How does a binder cover an oily patch on a protein while satisfying the charges around its rim? This site, on an anti-sigma factor antagonist from Streptosporangium, is mostly helical, with tryptophan, leucine and valine side chains bordered by arginines and a glutamate. The binder is a nanobody. All structures and binding outcomes here are computed predictions, and none has been measured in an experiment.

The target sequence: MTRLSVTVSDHSQFSVVSLIGDLDKLSAPQFEEALAGLLTQGRVRIIIDTAGLGFCDSTGVWALLTTMRRAYEQNGWLRLAGVHGFLGRLLELTRLGEAFPIDPDVGESLRQASAGSVSAS

The starting nanobody, numbered sequentially rather than by an antibody scheme: QVQLVESGGGMVQPGGSLRLSCAASGFTVSDYIMSWVRRAPGKGPEWVSYILPVKFKGLYADSVKGRFTISRDNAKNTLYLQMNSLKPEDTALYYCARYNLELLEPDYWGQGTQVTVSS

Computed backbone of the complex, before any changes:
Amino acid sequence: MTRLSVTVSDHSQFSVVSLIGDLDKLSAPQFEEALAGLLTQGRVRIIIDTAGLGFCDSTGVWALLTTMRRAYEQNGWLRLAGVHGFLGRLLELTRLGEAFPIDPDVGESLRQASAGSVSAS
Amino acid sequence: QVQLVESGGGMVQPGGSLRLSCAASGFTVSDYIMSWVRRAPGKGPEWVSYILPVKFKGLYADSVKGRFTISRDNAKNTLYLQMNSLKPEDTALYYCARYNLELLEPDYWGQGTQVTVSS
């Protein structure tokens, strides 16, 4: 039984990781293992689609932060898309919302990542 | 055994500057969310700034943005807070703290260093 679905969609220059369910103390190891697999393969440019998250706790936020650290250490990046609900409130409560690049939805993240540095300026 | 020791406080005039230091031992500061928290006379604790375990700029409370800069020196295992354009409302006891995200609060604090801004 799994409380979290982690689906990876590989693009040529980045990966989209879609989360459905709960990202919390119980599921964070599953998330971290999936992302460690991507990072080991050199897939270090990552969009996390959080639109399907029903719940997120502080362990989930820590997992997102440490994954972002690992991506940056390998000259990659990590962006969040579709932040809402528990994740959004927790980022506000902890004052960590500005720690992450956040896009309103994965569509915007795809446009940003595909356009390269010109769209970032 | 985790220890945090703040220094660098003092009295300054409005518009002045101070640099606070926090020497850490028992853990590596670059592996944690480190924070500065202040307690003004008659008030509860107010979060001032975070520095994250990623290579990012610091995060700041609105009341200090543009005036304060958090940084760390990993070789010295030391956290800093550069405070510029100080105002009387910045008068407080300033603490260095190690933030624990699971607890949603700091798990270790220093003793604090007093900053007084008065004309």

Initially, nanobody Ile33 in CDR1 and Leu101 in CDR3 both meet target Trp62 and Leu96, while CDR2 reaches from target Arg69 to Arg95. Each mutant is built from and compared with the reference, the best design so far, and its mutations are kept only if it becomes the new reference.

What does glutamine in place of Ser30 do in CDR1? The modelled interaction is about the same. Either residue only grazes target Arg69, so the longer polar side chain finds no new partner.

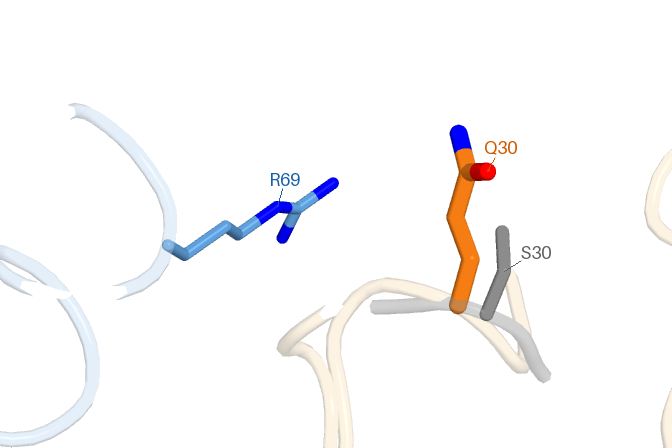
Glutamine (orange) in place of Ser30 (gray), beside target Arg69 (blue). Here and below, any dashes link polar atoms that lie close in one sampled model; the text follows the consensus of the predictions, so the two can differ.

What follows from leucine in place of Glu102 in CDR3? The modelled interaction gets stronger, and this mutant becomes the reference. A salt bridge to target Lys25 gives way to packing against target Thr59, and nanobody Val54 gains contact with target Tyr72. Exposed salt bridges compete with water, so covering threonine's methyl group may be worth more.

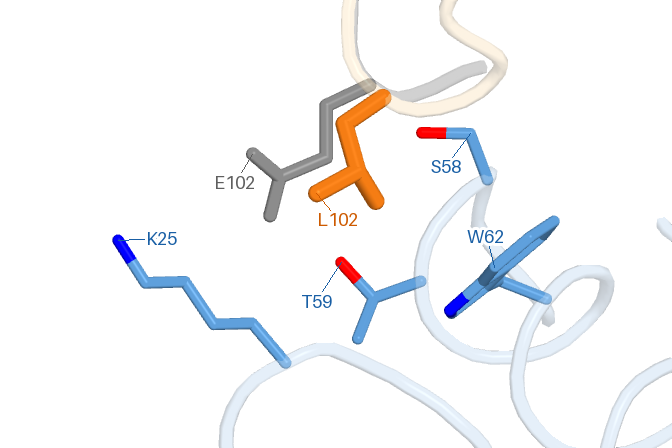
Leucine in place of Glu102, with target Lys25, Ser58, Thr59 and Trp62.

How does the nanobody fare with asparagine in place of Asp31, glutamate in place of Pro53 and leucine in place of Val54? It is expected to be a far weaker binder. In the reference, Asp31 pairs with target Arg69, while the two CDR2 residues rest against that same helix. The mutant has no reliable placement, so lost charge pairing and disturbed packing are only possible explanations.

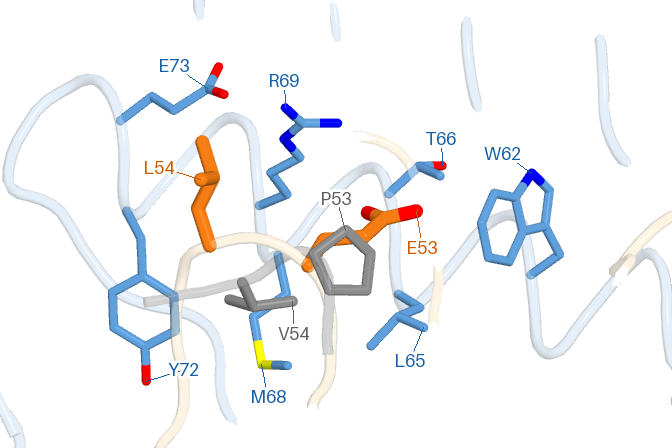
Leucine in place of Val54 and glutamate in place of Pro53, overlaid on the reference pose near target Leu65, Arg69 and Tyr72.

Does isoleucine in place of Leu52 matter in CDR2? Predicted binding is essentially unchanged, and leucine stays. Both isomers lie against target Ala99, which seems to accept either branching pattern.

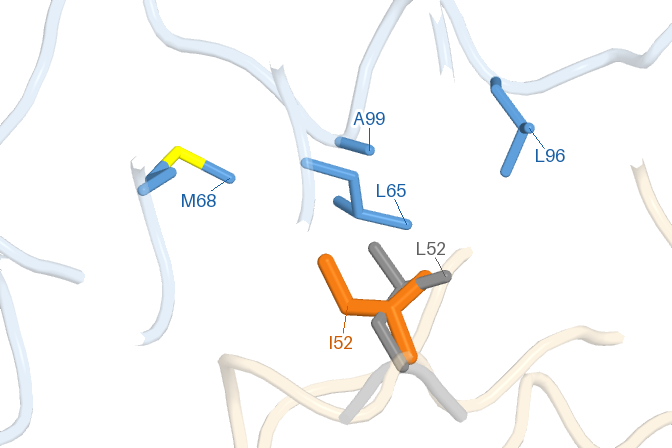
Isoleucine in place of Leu52, near target Leu96 and Ala99.

What about phenylalanine in place of Leu52 with tryptophan in place of Val54? The modelled interaction gets much weaker. Leu52 normally meets target Ala99, and Val54 nestles among target Leu65, Met68, Arg69 and Tyr72. The rings may be too bulky for these spaces, but the mutant's position is too uncertain to tell.

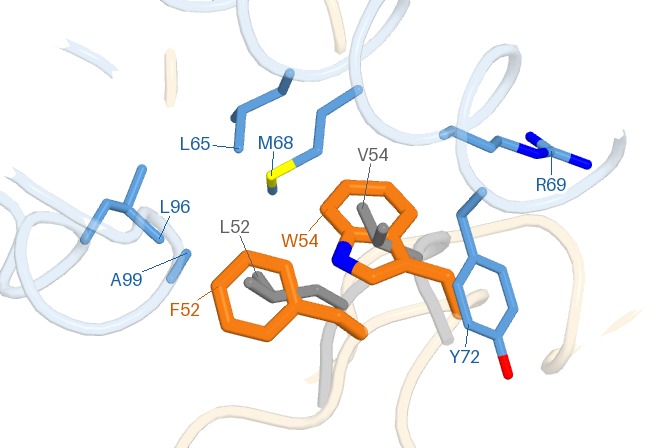
Tryptophan in place of Val54 and phenylalanine in place of Leu52, with target Leu65, Met68, Tyr72 and Ala99.

How does tryptophan in place of Leu101 affect binding? This mutant is expected to bind far more weakly. The leucine sits among target Val61, Trp62, Thr94 and Leu96, with its backbone hydrogen-bonded to target Ser58. No dependable complex emerges with tryptophan, which probably overfills this hydrophobic hollow.

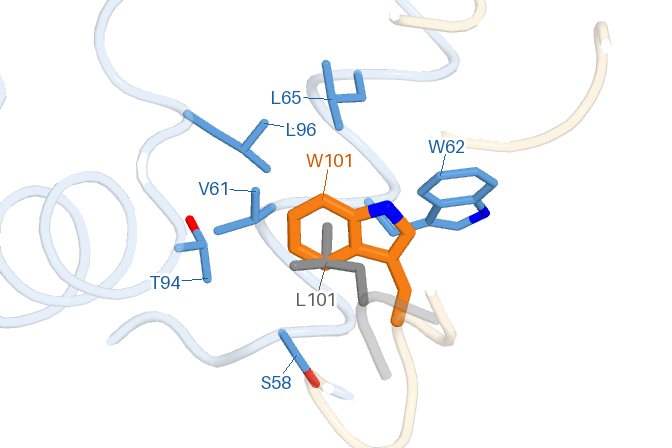
Tryptophan in place of Leu101, among target Val61, Trp62, Thr94 and Leu96.

What happens with asparagine in place of Leu102? The modelled interaction gets weaker. The amide makes a hydrogen bond to target Ser58 but gives up leucine's contact with target Thr59. As with glutamate, a polar bond here appears to be worth less than nonpolar packing.

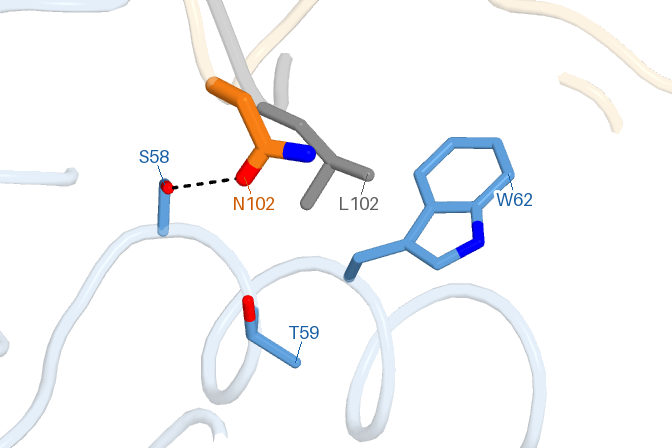
Asparagine in place of Leu102, with target Ser58, Thr59 and Trp62.

What comes of glutamine in place of both Ser30 and Tyr50, with leucine in place of Phe56? A much weaker binder is predicted. In CDR2, Gln50 hydrogen-bonds to the backbone of target Thr94 and Arg95 but lacks the ring's packing against target Arg95 and Leu96. Gln30 and Leu56 hold no lasting contacts, and nanobody Val54 and Leu102 lose target Tyr72 and Thr59, respectively. The missing ring is a plausible cause, though it is not tested alone.

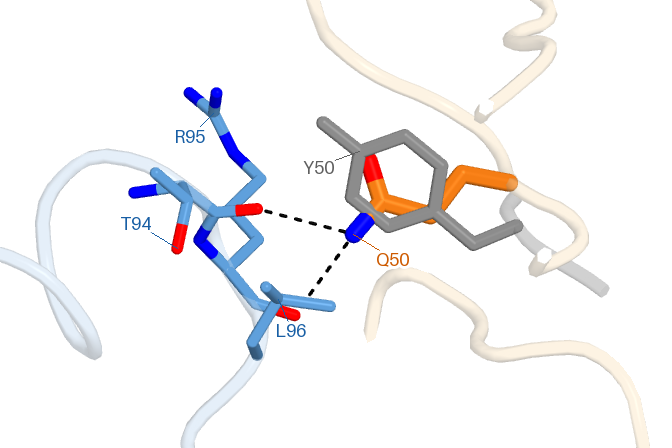
Glutamine in place of Tyr50, with target Thr94, Arg95 and Leu96.

What is the effect of arginine in place of both Lys55 and Lys57, with tyrosine in place of Pro106? The mutant is expected to be a stronger binder, and all three mutations enter the reference. Their own contacts do not explain why: in CDR2, Arg57 just brushes target Glu98 and Arg55 loses lysine's faint touch on target Tyr72, while CDR3 position 106 has no steady partner before or after. The benefit may be indirect, since nanobody Leu102 gains a backbone hydrogen bond to target Ser58 and contact with target Trp62.

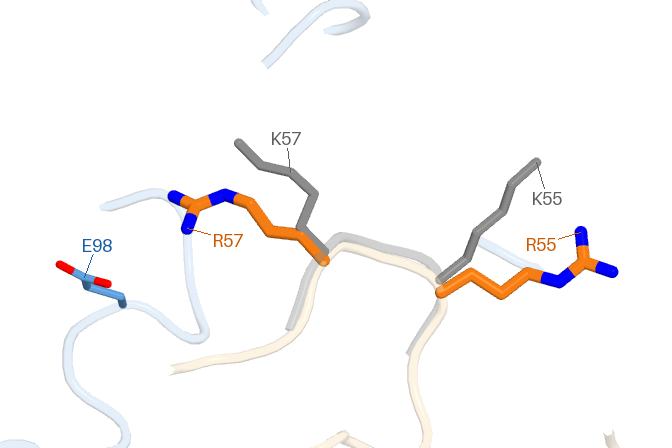
Arginine in place of Lys55 and Lys57, with target Glu98.

Does glycine in place of Ser30 change anything? The modelled interaction holds roughly level. In this reference, residue 30 hydrogen-bonds to target Arg69 through its backbone, which glycine does too without needing a side chain.

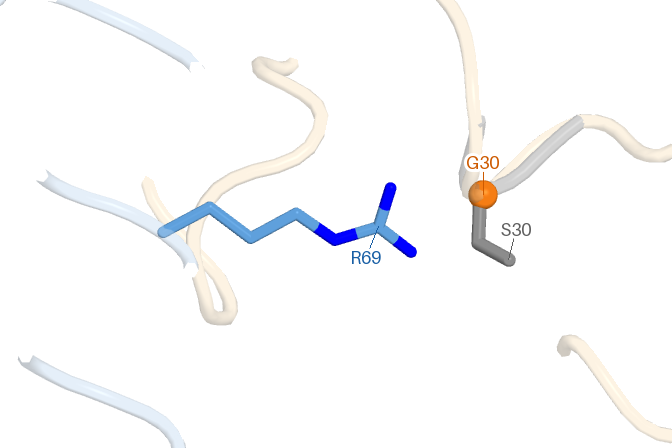
Glycine in place of Ser30, beside target Arg69.

And isoleucine in place of Tyr99 in CDR3? Predicted binding becomes far weaker. The mutant cannot be placed with confidence, although the tyrosine only skims target Thr94. So slight a contact does not account for the loss; the ring may instead support the shape of CDR3.

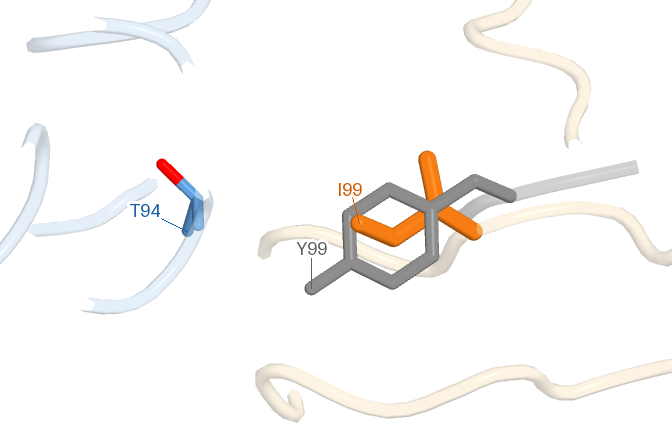
Isoleucine in place of Tyr99, near target Thr94.

What do alanine in place of Asp31 and threonine in place of Tyr50 do together? The modelled interaction gets much weaker. Ala31 cannot form the salt bridge to target Arg69, and Thr50 keeps none of tyrosine's contacts with target Thr94, Arg95 and Leu96. Nanobody Ile33 also parts from target Leu96, and nanobody Leu102 loses its bond to target Ser58. Either shortened side chain could be responsible.

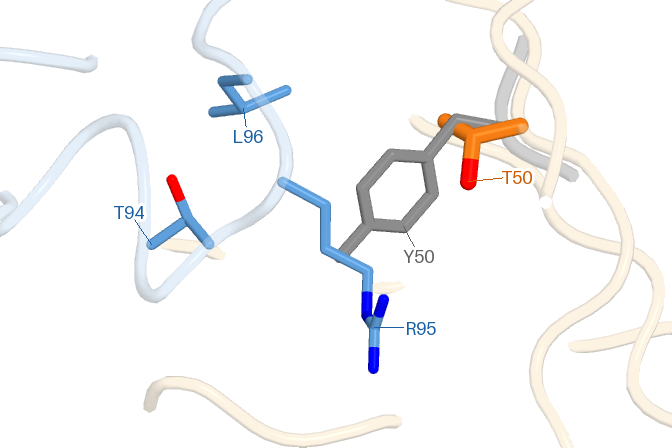
Threonine in place of Tyr50, with target Thr94, Arg95 and Leu96.

How does isoleucine in place of Leu52 fare alongside aspartate in place of Phe56? The modelled interaction gets stronger, making this the reference. Ile52 retains the contact with target Ala99, while Asp56 gives up a glancing touch on target Tyr72, so the contacts offer no clear reason. Isoleucine alone is neutral in an earlier reference, which hints that the aspartate or the combination helps, perhaps by settling CDR2.

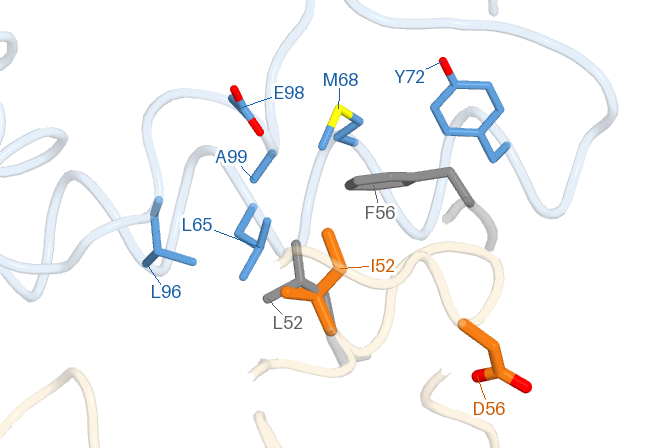
Isoleucine in place of Leu52 and aspartate in place of Phe56, with target Tyr72, Glu98 and Ala99.

What about alanine in place of both Thr28 and Glu105? Expected binding stays much as it is. These positions, in CDR1 and CDR3, have no persistent contact with the target before or after trimming.

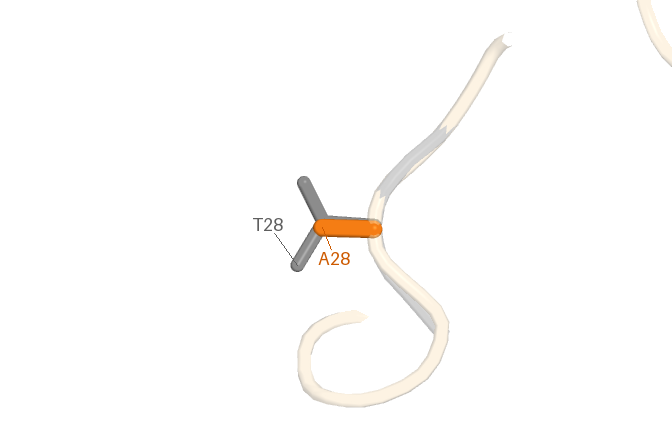
Alanine in place of Thr28, with no target residue near enough to draw.

What results from alanine in place of Ser30, glutamate in place of Val54 and isoleucine in place of Leu101? This is expected to be a far weaker binder, and its bound arrangement is uncertain. Position 30 tolerates other residues, so suspicion falls on the other two. Glutamate brings charge to where valine meets target Leu65 and Met68, and isoleucine's branch near the backbone may fit poorly beside target Val61 and Trp62.

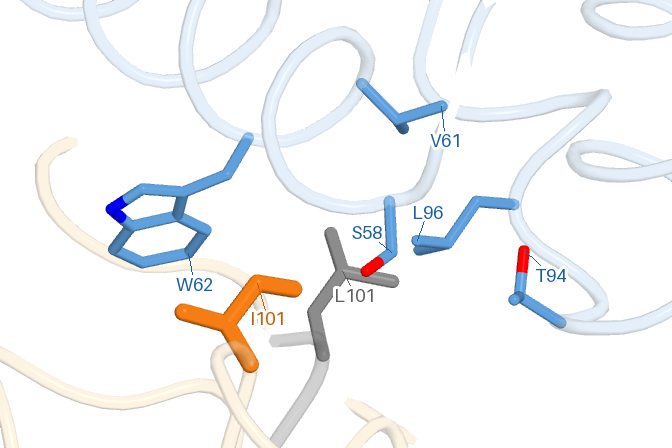
Isoleucine in place of Leu101, overlaid on the reference pose among target Val61, Trp62, Thr94 and Leu96.

How does threonine in place of Tyr50 combine with leucine in place of Tyr99? The modelled interaction weakens greatly. Thr50 again loses hold of target Thr94, Arg95 and Leu96, while Leu99 grazes Thr94 as tyrosine does. Nanobody Leu102 also loses target Ser58 and Trp62, suggesting that removing the two rings unsettles other parts of the interface.

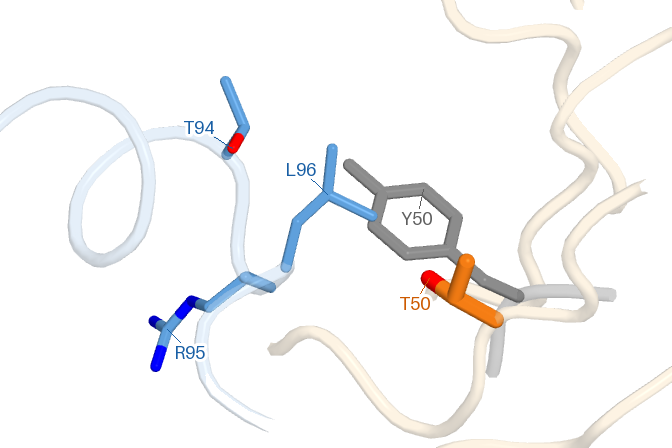
Threonine in place of Tyr50, beside target Thr94, Arg95 and Leu96.

What does valine in place of Leu59 do in CDR2? Predicted binding is far weaker. Leucine spans target Leu96, Glu98 and Ala99, whereas valine reaches only Glu98. The hydrogen bond from nanobody Tyr50 shifts from the backbone of target Thr94 to that of Arg95, and nanobody Arg57 loses its bond to the backbone of target Ala99. Leucine's extra reach appears to keep its neighbours aligned.

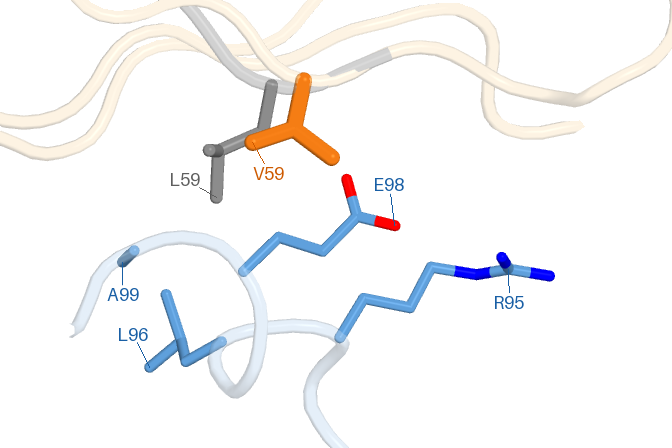
Valine in place of Leu59, with target Leu96, Glu98 and Ala99.

What happens with threonine in place of Leu101 and glutamine in place of Leu102? A much weaker binder is expected, with no trustworthy bound structure. Together the leucines cover target Thr59, Val61, Trp62, Thr94 and Leu96. Polar replacements probably gain too little on this largely nonpolar surface to repay shedding their water.

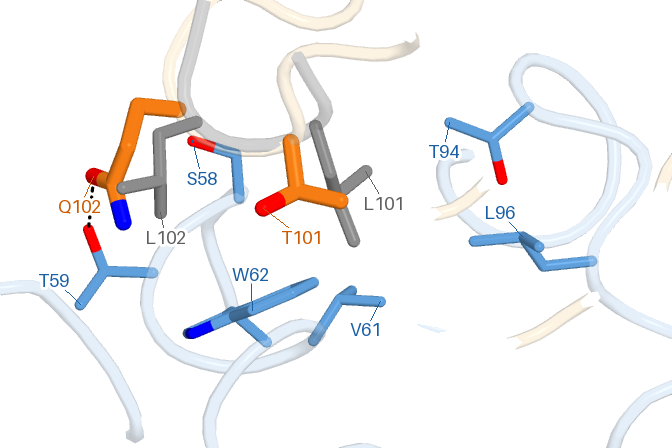
Threonine in place of Leu101 and glutamine in place of Leu102, with target Thr59, Val61, Trp62 and Leu96.

What follows from glycine in place of Leu59, histidine in place of Tyr99 and phenylalanine in place of Leu102? The modelled interaction gets far weaker. Gly59 keeps only a trace of contact with target Glu98, and His99 still skims target Thr94. Phe102 lies against target Ser58 and Thr59 but loses the backbone hydrogen bond and the contact with target Trp62. Given the valine result, glycine could be enough to explain the loss, though all three may contribute.

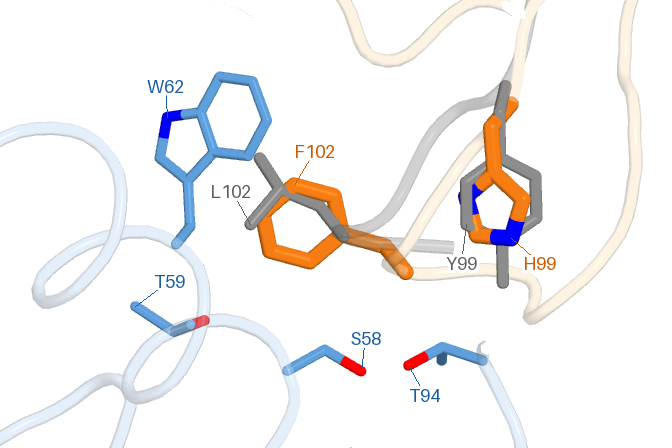
Phenylalanine in place of Leu102 and histidine in place of Tyr99, with target Ser58, Thr59, Trp62 and Thr94.

The best design overall carries Ile52, Arg55, Asp56, Arg57, Leu102 and Tyr106. Its interface is confidently modelled, and it is expected to be a far stronger binder than the starting nanobody.

Its sequence: QVQLVESGGGMVQPGGSLRLSCAASGFTVSDYIMSWVRRAPGKGPEWVSYIIPVRDRGLYADSVKGRFTISRDNAKNTLYLQMNSLKPEDTALYYCARYNLLLLEYDYWGQGTQVTVSS

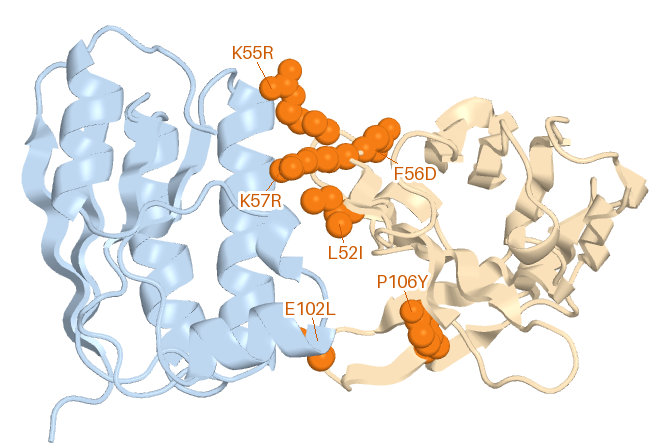
The final complex, with the target pale blue, the nanobody pale orange and side chains that differ from the start as orange spheres.

For this target, the predictions favor closely fitted aliphatic side chains over the oily patch. Nanobody Ile33 and Leu101 cover target Trp62 and Leu96, nanobody Leu102 covers target Thr59, and nanobody Leu59 reaches target Leu96 and Ala99. The compact Pro53 and Val54 of CDR2 suit the helix bearing target Leu65 and Arg69, and position 52 takes leucine or isoleucine. Tyrosine is favored at nanobody position 50, where it combines packing with a hydrogen bond to the target backbone, and at 99, where its role may be structural.

At the rim, the favored design pairs its Asp31 with target Arg69 and its framework Lys65 with target Glu98, while its Arg57 bonds to the backbone of target Glu98 and Ala99. Nanobody positions 28, 30 and 105 appear tolerant. The predictions argue against shortening the nanobody's Leu59, enlarging its Leu101, putting a polar residue at 102 or removing the ring at 99. Less certainly, because those mutations come in groups, they also disfavor losing Tyr50 and adding bulk or charge at 54.